The target is uS10, a protein of the small ribosomal subunit. Its site is a mostly helical surface beside a strand, with both hydrophobic and charged side chains exposed. The binder is an antibody Fv.

Target sequence: MSLASRRKVRIRLYGTNPADLDQVAREIVDLAKKMGVAVRGPIPLPTKRLMVTVRRAPSGQGYHTFDHWELRISKRLIDIEASERVLRRLMTIRVPDTVKIELQLI

Starting design: VH: EVQLVQSGAEVKKPGASVKVSCKASGYTFNIVAIHWVRQAPGQGLEWIGYILPIIDYTTYRRKFQGRVTMTADTSTSTVYMELSSLRSEDTAVYYCARWDNKRGRTLAFAYWGQGTLVTVSS VL: DVQVTQSPSSLSASVGDRVTITCRSSQSLINEDGINDLSWYLHKPGKAPQLLIYEASTRASGVPDRFSGSGSGTDFTLTISSLQPEDFATYYCQQYDDSPYTFGQGTKVEIK

This is the structural model for those sequences.
């Protein structure tokens, strides 16, 4: 697949540490600005909340007491003009283990 | 530790095709392209192209355009380079290579496969 | 295409000699971050190439201090301050600023 000059790369960032997400997003936007290419975002998307309910120890109290644990998954969206040079530079961005990155040509 | 292991040596006739594999291990999540480089006997290193598996993106040096195809199987962490319409001048050692994506913003090739000798003879 | 040209094509030297290899690029290799996109490799027959220097002057991990890189823009130099027996090999520069990522033609360092 080769890039056309009018195509975009859609970048989805998600993870549990918003500070890490915003740092990666800033690096991507800064890269786009240095290269003089169009960029849209970072757009915060709705945070996904994953709830886990566990029975509080000791479980034999006769009341159903529970702890609720919440995992929050923050998300960011960035669209950047695609070119071969831009794509090569995106490959050099450091992504912490706490951040998942997905790429799509659109 | 990152390791690139290539398929074994091949002997081919002119006009045939060859498909060389490069299996990556020690690989963790990141955007990582696999490049291919060759060296013909008595010649220097020659860059062929790369594949970025996450979006199935390829780019090839112009002289190989139309004869080379790179593919990836992400389930096995393996990339393939296929070169068709082989000529005697395609006799070379073929290497896969990648940069160190954890240490900086460089595209220099820190990791190399062991090489695959492809011999094209009648 | 960016061309990189090495000089000399070959040289003969003795253990302990200072060796200098040059690489000239047809265009500036300074990237958007102000860093030179030039690397140096050592290559021996039957072995994979070994990265020596990247970003024109940064030694790769495990590379001895006798190897140093210098230069900026279009003119670059690899220096081996005191040649050792294991240093007899072919050396390549490579630009990685623009596709295709071209190599120099190589400099063979032979024992005198």
């Amino acid at each position: 697949m080769s890039l056309a000059s009018r195509r975009k790369v859609r970048i989805r960032l998600y993870g549990t540490n918003p500070a890490d997400l915003d740092q990666v997003a800033r690096e991507i936007v800064d890269l786009a600005k240095k290269m003089g290419v169009a960029v849209r975002g970072p757009i915060p998307l709705p945070t996904k909340r994953l709830m886990v309910t566990v029975r509080r120890a000791p479980s034999g109290q006769g009341y159903h007491t529970f702890d609720h644990w919440e995992l929050r998954i923050s998300k960011r969206l960035i669209d950047i003009e695609a070119s071969e040079r831009v794509l090569r530079r995106l490959m050099t961005i450091r992504v912490p283990d706490t951040v998942k990155i997905e790429l799509q040509l659109i | 530790e990152v390791q690139l292991v290539q398929s074994g040596a091949e002997v081919k006739k002119p006009g045939a095709s060859v498909k060389v594999s490069c299996k990556a291990s020690g690989y963790t999540f990141n955007i990582v392209a696999i490049h291919w480089v060759r060296q013909a006997p008595g010649q220097g290193l020659e860059w062929i192209g790369y594949i970025l598996p996450i979006i199935d993106y390829t780019t090839y040096r112009r002289k190989f355009q139309g004869r080379v195809t790179m593919t990836a199987d992400t389930s096995t962490s393996t990339v393939y380079m296929e070169l068709s319409s082989l000529r005697s001048e395609d006799t070379a050692v073929y290497y896969c290579a990648r940069w160190d994506n954890k240490r900086g913003r460089t595209l220099a090739f820190a990791y190399w496969g062991q090489g695959t000798l492809v011999t094209v003879s009648s | 295409d960016v061309q990189v040209t090495q000089s000399p094509s070959s040289l003969s030297a003795s253990v302990g000699d200072r060796v200098t290899i040059t690489c000239r690029s047809s265009q500036s290799l300074i990237n958007e971050d102000g860093i030179n996109d030039l690397s140096w490799y050592l290559h021996k027959p039957g072995k994979a190439p070994q990265l020596l220097i990247y970003e024109a002057s940064t030694r790769a991990s495990g590379v001895p201090d006798r190897f140093s890189g210098s230069g900026s823009g279009t003119d670059f130099t690899l220096t081996i301050s005191s040649l050792q027996p294991e240093d007899f090999a072919t050396y390549y520069c490579q630009q990685y600023d623009d596709s295709p990522y071209t190599f120099g033609q190589g400099t063979k360092v032979e024992i005198k």

Every structure and binding effect described here is a computational prediction, not a measurement. Binder residues carry H: or L: for the heavy or light chain, target residues have no prefix, and numbering is sequential along each chain.

At the start, the heavy chain covers a hydrophobic patch around Leu87, Met91 and Leu103, while the light chain faces basic Lys34, Arg85, Arg88 and Arg89. Each variant is made from, and compared with, the incumbent, meaning the best design so far.

## Variant 1: H:52, L:32, L:33

H:p.Leu52Phe, L:p.Glu32Trp and L:p.Asp33Ala come together. H:Leu52 rests on Met91, L:Glu32 touches Met35 and forms salt bridges with Arg85 and Arg89, and L:Asp33 pairs with Lys34 and Arg89. Per the model, the combination probably impairs recognition of the target. No reliable pose emerges. Removing two acids from a basic surface is a plausible cause, though the bulkier phenylalanine may contribute.

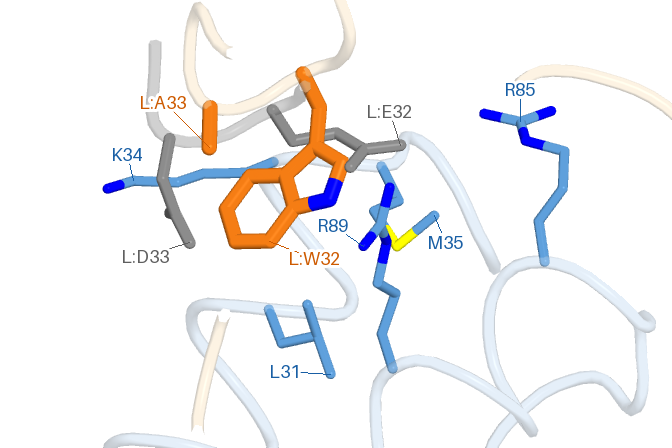
L:p.Glu32Trp and L:p.Asp33Ala, with old side chains gray, new ones orange, and target residues including Lys34, Arg85 and Arg89 blue. The close-ups each come from a single predicted structure, whose polar contacts are dashed; a bond that most other predictions lack is treated as absent in the text.

## Variant 2: L:98, L:101

L:p.Asp98Glu lengthens a CDR-L3 acid that grazes Arg85 and Arg88, and L:p.Tyr101His replaces a tyrosine hydrogen-bonded to Arg88. In the prediction, this mutant looks like an improvement, and both substitutions are carried forward. L:Glu98 remains peripheral, while L:His101 lies against Arg88. The smaller ring may fit the arginine better, but neither change is tested alone.

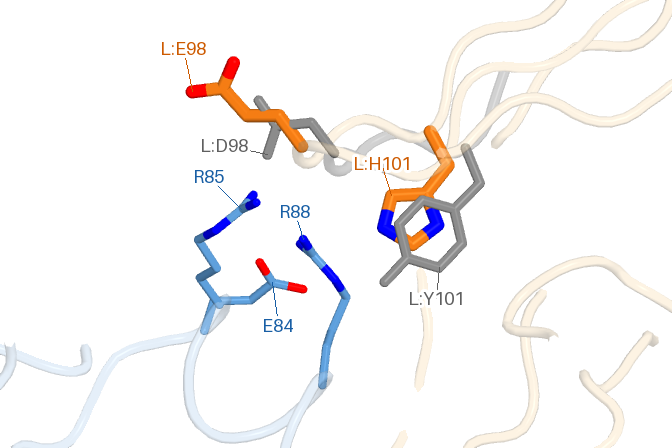
L:p.Tyr101His and L:p.Asp98Glu beside Glu84, Arg85 and Arg88.

## Variant 3: H:50, L:101

H:p.Tyr50Asp is paired with L:p.His101Trp. In the incumbent, both old rings lean on Arg88, and H:Tyr50 also contacts Glu84 and hydrogen-bonds to it. Under these substitutions, the interface is expected to become much weaker. The binder cannot be placed with confidence. Aspartate may repel Glu84, and tryptophan may crowd Arg88.

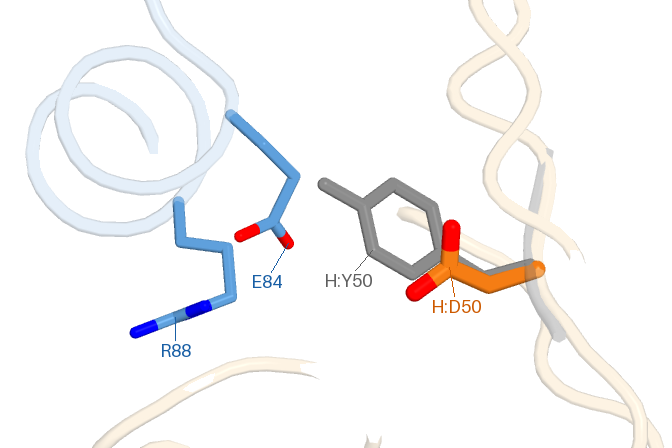
H:p.Tyr50Asp with Glu84 and Arg88, the variant superposed on the earlier design's pose.

## Variant 4: H:50, L:31

H:p.Tyr50Arg puts a positive charge in place of the same tyrosine, and L:p.Asn31Ser shortens a residue that skims Arg85 and Arg89. According to the structural model, the pair greatly decreases binding. There is no dependable pose to inspect. Arginine could in principle pair with Glu84, so the ring's shape may matter more than charge, although the serine could share the blame.

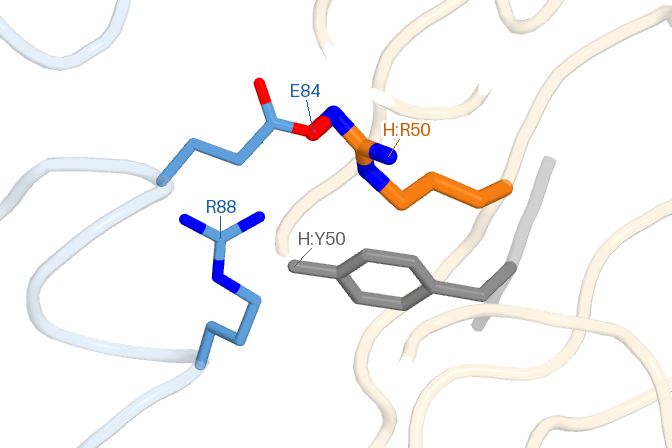
H:p.Tyr50Arg next to Glu84 and Arg88.

## Variant 5: H:57, H:101

H:p.Tyr57Met replaces a ring lying across Leu3, Glu84 and Leu87, while H:p.Asn101Lys alters a marginal neighbour of Met91. The prediction flags a possible large affinity loss. The bound arrangement is uncertain. Flexible methionine may be a poor substitute for a flat aromatic surface, or lysine may be unwelcome near the hydrophobic patch.

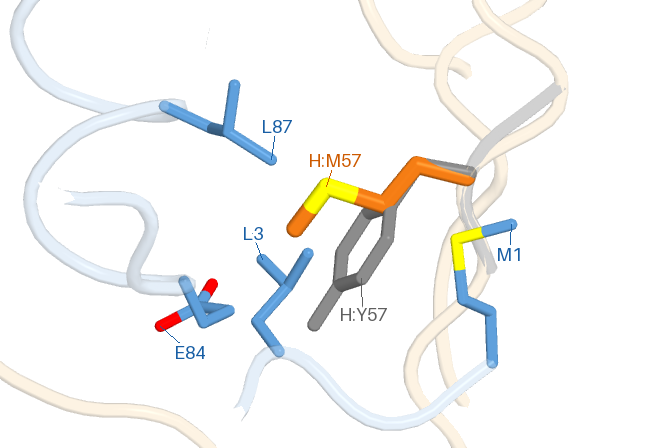
H:p.Tyr57Met with Met1, Leu3, Glu84 and Leu87, the variant overlaid on the earlier design's pose.

## Variant 6: L:99

L:p.Ser99Arg replaces a small residue that hydrogen-bonds to both Glu84 and Arg88. In this variant, the binder's predicted hold on the target is far weaker. No trustworthy pose results, but a long cation probably fits poorly in the serine's space and may repel Arg88.

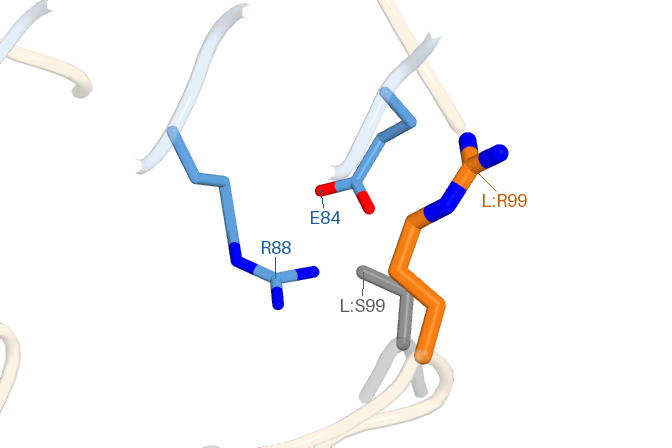
L:p.Ser99Arg with Glu84 and Arg88, the variant placed on the earlier design's pose.

## Variant 7: H:31, L:96, L:97

This variant combines H:p.Ile31Leu, L:p.Tyr96Arg and L:p.Asp97Ile. H:Ile31 only brushes Met91, as L:Tyr96 does Arg88. L:Asp97 makes a salt bridge with Arg85 and backbone hydrogen bonds to Arg85 and Arg88. Per the model, the set probably impairs recognition.

H:Leu31 reaches Leu90, Met91, Ile101 and Leu103, but L:Ile97 keeps only the bond to Arg88, and L:Arg96 stays at that arginine's fringe. Other contacts with Lys34, Thr92 and Leu103 disappear. The poorer charge match likely outweighs the leucine's added packing.

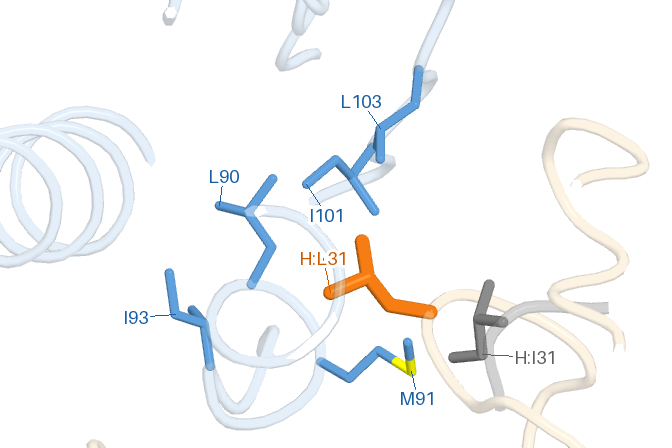
H:p.Ile31Leu among Leu90, Met91, Ile101 and Leu103.

## Variant 8: L:32

L:p.Glu32Arg reverses the charge of a residue that bridges Arg85 and Arg89 and rests against Lys34 and Met35. As modelled, the mutant looks like a step backward. L:Arg32 still touches Met35 and hydrogen-bonds to the Lys34 backbone, but sits close to Arg85, which also loses its links to L:Asp97. This single change suggests that the arginine cluster needs an acid here.

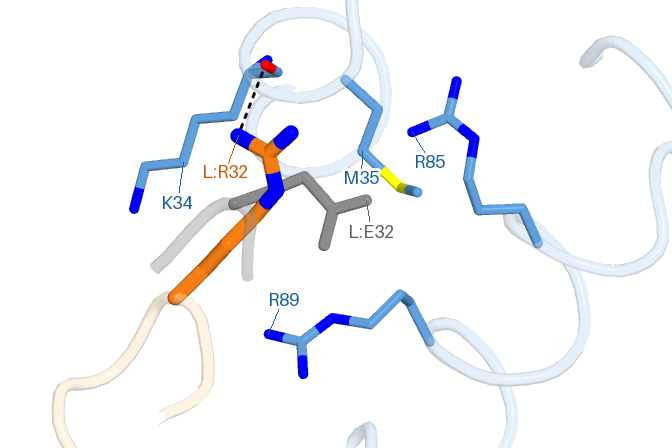
L:p.Glu32Arg facing Lys34, Met35, Arg85 and Arg89.

## Variant 9: H:104

H:p.Gly104Thr adds a side chain to a CDR-H3 position in faint contact with Thr92. Under this substitution, the interface is predicted to become much stronger, and the variant becomes the incumbent. H:Thr104 has no persistent target contact, though its neighbour H:Arg105 now lies against Arg94 despite their like charges. The contacts alone do not explain the gain. A branched residue replacing flexible glycine may steady the loop.

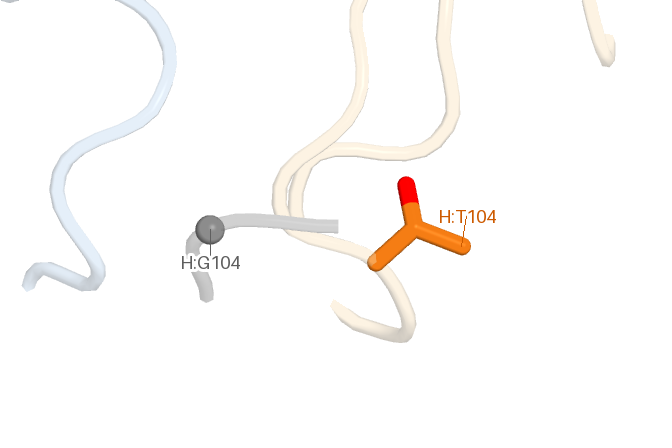
H:p.Gly104Thr, with the old binder superposed on the new pose and no target residue near enough to draw.

## Variant 10: L:99

L:p.Ser99Glu puts an acid in place of the serine, which in this incumbent hydrogen-bonds to Glu84. According to the structural model, it sharply decreases binding. L:Glu99 finds no stable partner, H:Tyr50 loses its Glu84 bond and Arg88 contact, and H:Tyr57 parts from Glu84. Repulsion between the two glutamates probably disturbs the whole neighbourhood.

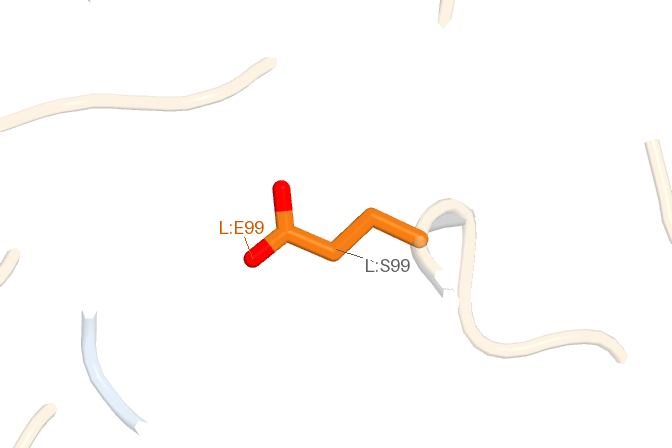
L:p.Ser99Glu, with the old binder overlaid on the new pose and no target residue within drawing range.

## Variant 11: L:99

L:p.Ser99Thr adds a methyl group to the same Glu84 partner. The prediction flags it as possibly neutral for affinity, and the incumbent stays. L:Thr99 preserves the hydrogen bond and adds packing against Glu84 and Arg88. A small hydroxyl side chain seems sufficient, with no evident benefit from the extra contact.

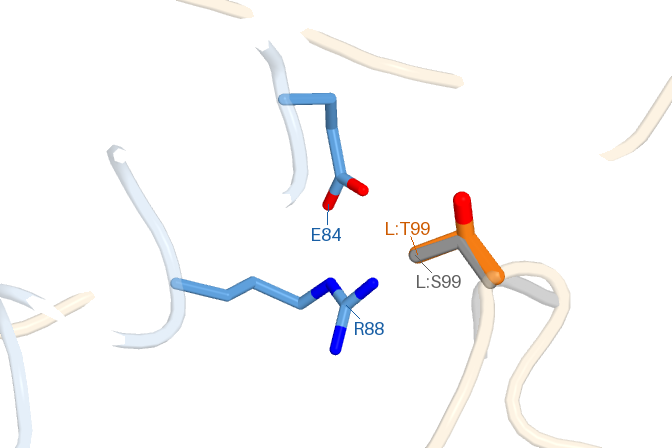
L:p.Ser99Thr alongside Glu84 and Arg88.

## Variant 12: H:50, L:97

H:p.Tyr50Lys replaces the ring that bonds to Glu84 and now touches Arg88 and Met91. L:p.Asp97Pro removes the acid paired with Arg85. In this variant, the computed hold on the target is far weaker.

H:Lys50 forms a salt bridge with Glu84 but lacks the ring's packing. L:Pro97 retains only the backbone bond to Arg88, and L:Glu98 loses the salt bridges to Arg85 and Arg88 that it makes in the incumbent. One new ion pair apparently cannot repay these losses.

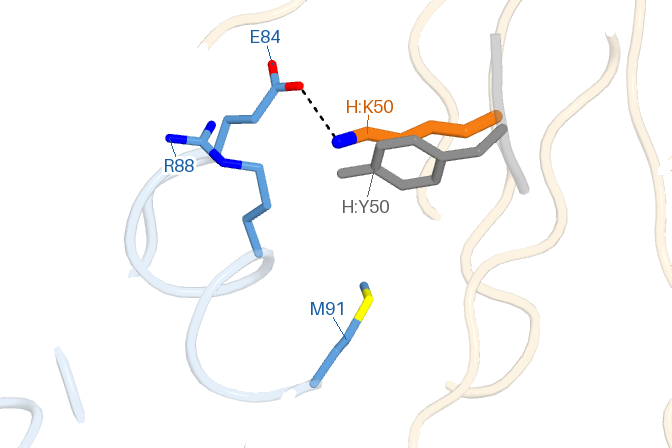
H:p.Tyr50Lys near Glu84, Arg88 and Met91.

## Variant 13: H:99, L:99, L:101

H:p.Trp99Arg joins L:p.Ser99Thr and L:p.His101Phe. H:Trp99 sits on Met91, L:Ser99 bonds to Glu84, and L:His101 by now only grazes Arg88. Per the model, the trio probably enhances recognition, and all three are carried forward.

H:Arg99 hydrogen-bonds to the Met91 backbone, L:Thr99 keeps the Glu84 bond, and both it and L:Phe101 press against Arg88. That arginine loses its contact with H:Tyr50 and its salt bridge with L:Glu98. Since threonine alone looks neutral, the gain likely involves one or both of the other substitutions.

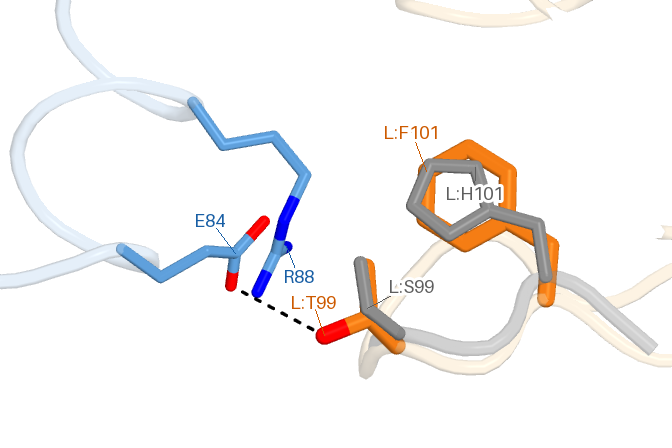
L:p.Ser99Thr and L:p.His101Phe with Glu84 and Arg88.

## Variant 14: H:102, L:35, L:96

H:p.Lys102Ser and L:p.Ile35Leu change residues without lasting target contacts, and L:p.Tyr96Met changes one that skims Arg88. In the prediction, this mutant looks like a step backward.

The new residues hardly engage the target, with H:Ser102 just reaching Arg94. Elsewhere, H:Tyr50 loses its Glu84 bond and L:Asp97 its Arg85 links, while H:Thr59 gains a bond to Glu84 and H:Arg99 one to the Thr92 backbone. The effect seems indirect, perhaps through altered support for the loops.

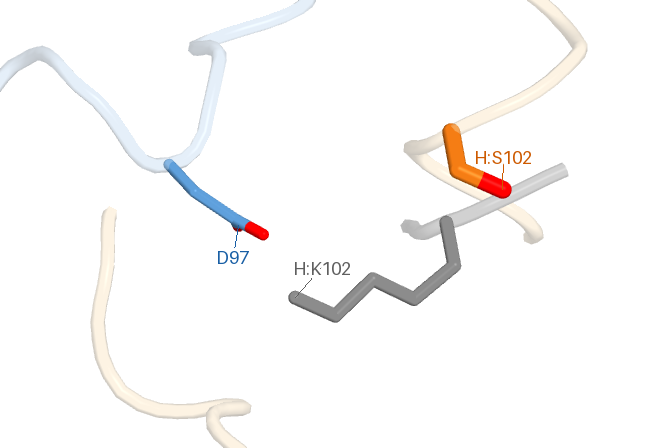
H:p.Lys102Ser with the target's Asp97.

## Variant 15: H:103

H:p.Arg103Glu reverses a CDR-H3 charge in glancing contact with Arg94. The interface is expected to become neither stronger nor weaker, and the substitution is not kept. H:Glu103 is equally peripheral and forms no salt bridge, so this position is probably too exposed to solvent for its charge to matter much.

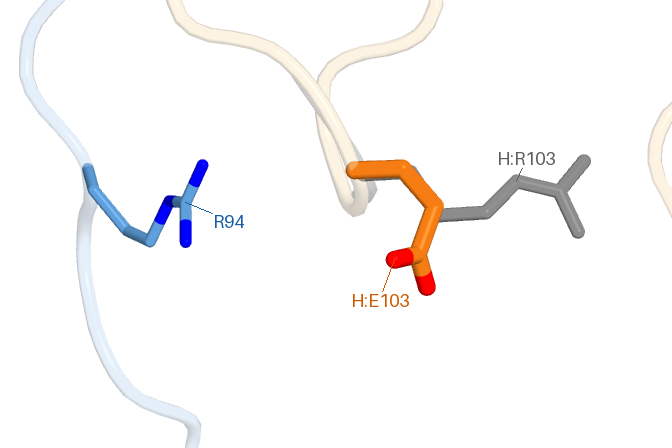
H:p.Arg103Glu near Arg94.

## Variant 16: H:105, L:31, L:99

The substitutions are H:p.Arg105Gln, L:p.Asn31Leu and L:p.Thr99Asn. H:Arg105 pairs with Glu27 and lies against Arg94, L:Asn31 brushes Arg85 and Arg89, and L:Thr99 engages Glu84 and Arg88. According to the structural model, together they greatly decrease binding.

H:Gln105 keeps the Arg94 contact without the salt bridge, and L:Leu31 remains marginal. L:Asn99 still bonds to Glu84 but loses threonine's packing, while the H:Tyr50 bond and H:Tyr57 contact with Glu84 vanish. Losses at either target glutamate could be responsible, despite added contacts from H:Arg99.

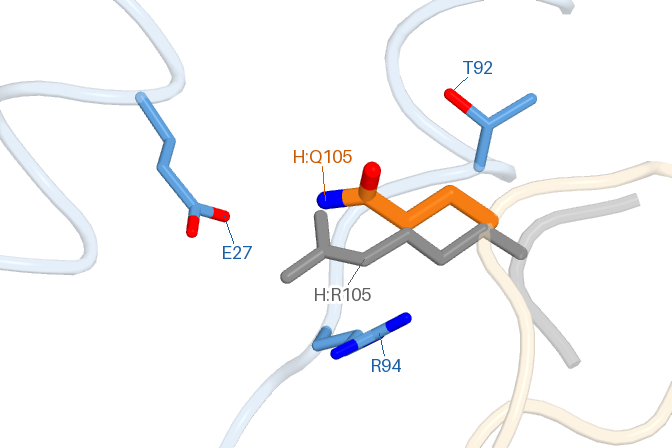
H:p.Arg105Gln with Glu27, Thr92 and Arg94.

## Variant 17: H:55

H:p.Ile55Tyr enlarges a CDR-H2 residue nestled among Leu87, Leu103 and Leu105. In this variant, the binder's modelled hold is weaker. H:Tyr55 touches Leu103 and bonds to its backbone but leaves the other two leucines. H:Ile31 and H:Ala33 also slip off Met91. A compact aliphatic side chain seems to fit this patch better than a long ring with a polar tip.

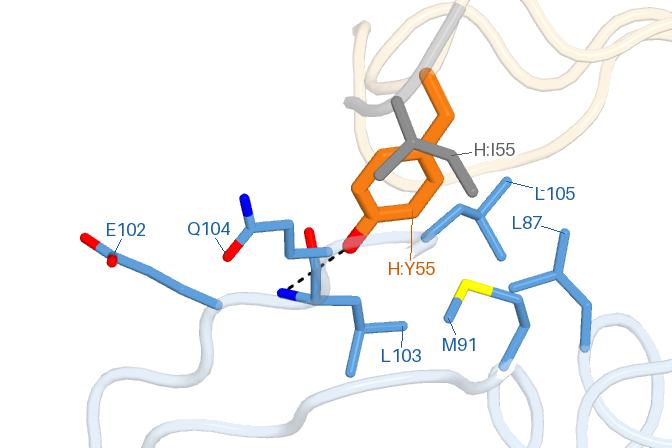
H:p.Ile55Tyr beside Leu87, Met91, Leu103 and Leu105.

## The best design and what the target favors

Variant 13 is the best overall and is predicted to bind far better than the start, with a confidently modelled interface. Relative to the start, it carries H:p.Trp99Arg, H:p.Gly104Thr, L:p.Asp98Glu, L:p.Ser99Thr and L:p.Tyr101Phe.

Final design: VH: EVQLVQSGAEVKKPGASVKVSCKASGYTFNIVAIHWVRQAPGQGLEWIGYILPIIDYTTYRRKFQGRVTMTADTSTSTVYMELSSLRSEDTAVYYCARRDNKRTRTLAFAYWGQGTLVTVSS VL: DVQVTQSPSSLSASVGDRVTITCRSSQSLINEDGINDLSWYLHKPGKAPQLLIYEASTRASGVPDRFSGSGSGTDFTLTISSLQPEDFATYYCQQYDETPFTFGQGTKVEIK

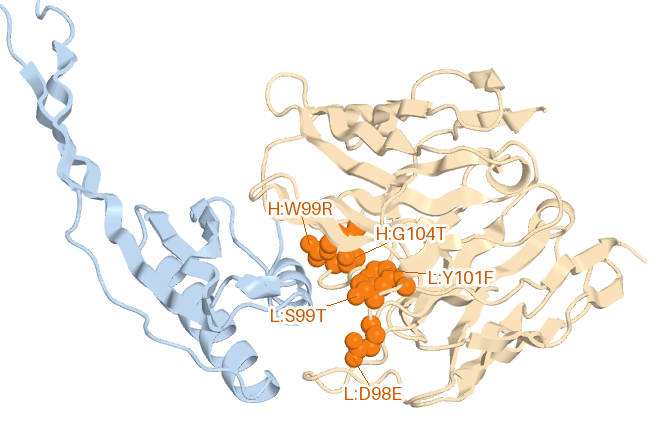
The final complex, with the target pale blue, the binder pale orange and side chains that differ from the start as orange spheres.

Over the Leu87, Met91 and Leu103 patch, the predictions favor compact hydrophobic residues, supplied by H:Ile31, H:Ala33, H:Leu52 and H:Ile55. Opposite Lys34, Arg85 and Arg89 they favor acids at L:32, L:33 and L:97, with the clearest evidence at L:32.

Around Glu84 and Arg88, they favor serine or threonine at L:99, surrounded by the rings of H:Tyr50, H:Tyr57 and L:Phe101. In CDR-H3 they favor threonine over glycine at H:104, with H:Arg99 reaching the Met91 backbone and H:Arg105 reaching Glu27. Support for those rings and arginines comes only from combined substitutions.

The predictions argue against a long charged residue at L:99, a positive charge at L:32 and tyrosine at H:55. Less directly, they also disfavor trading the H:Tyr50 ring for a charge of either sign or giving up the acid at L:97.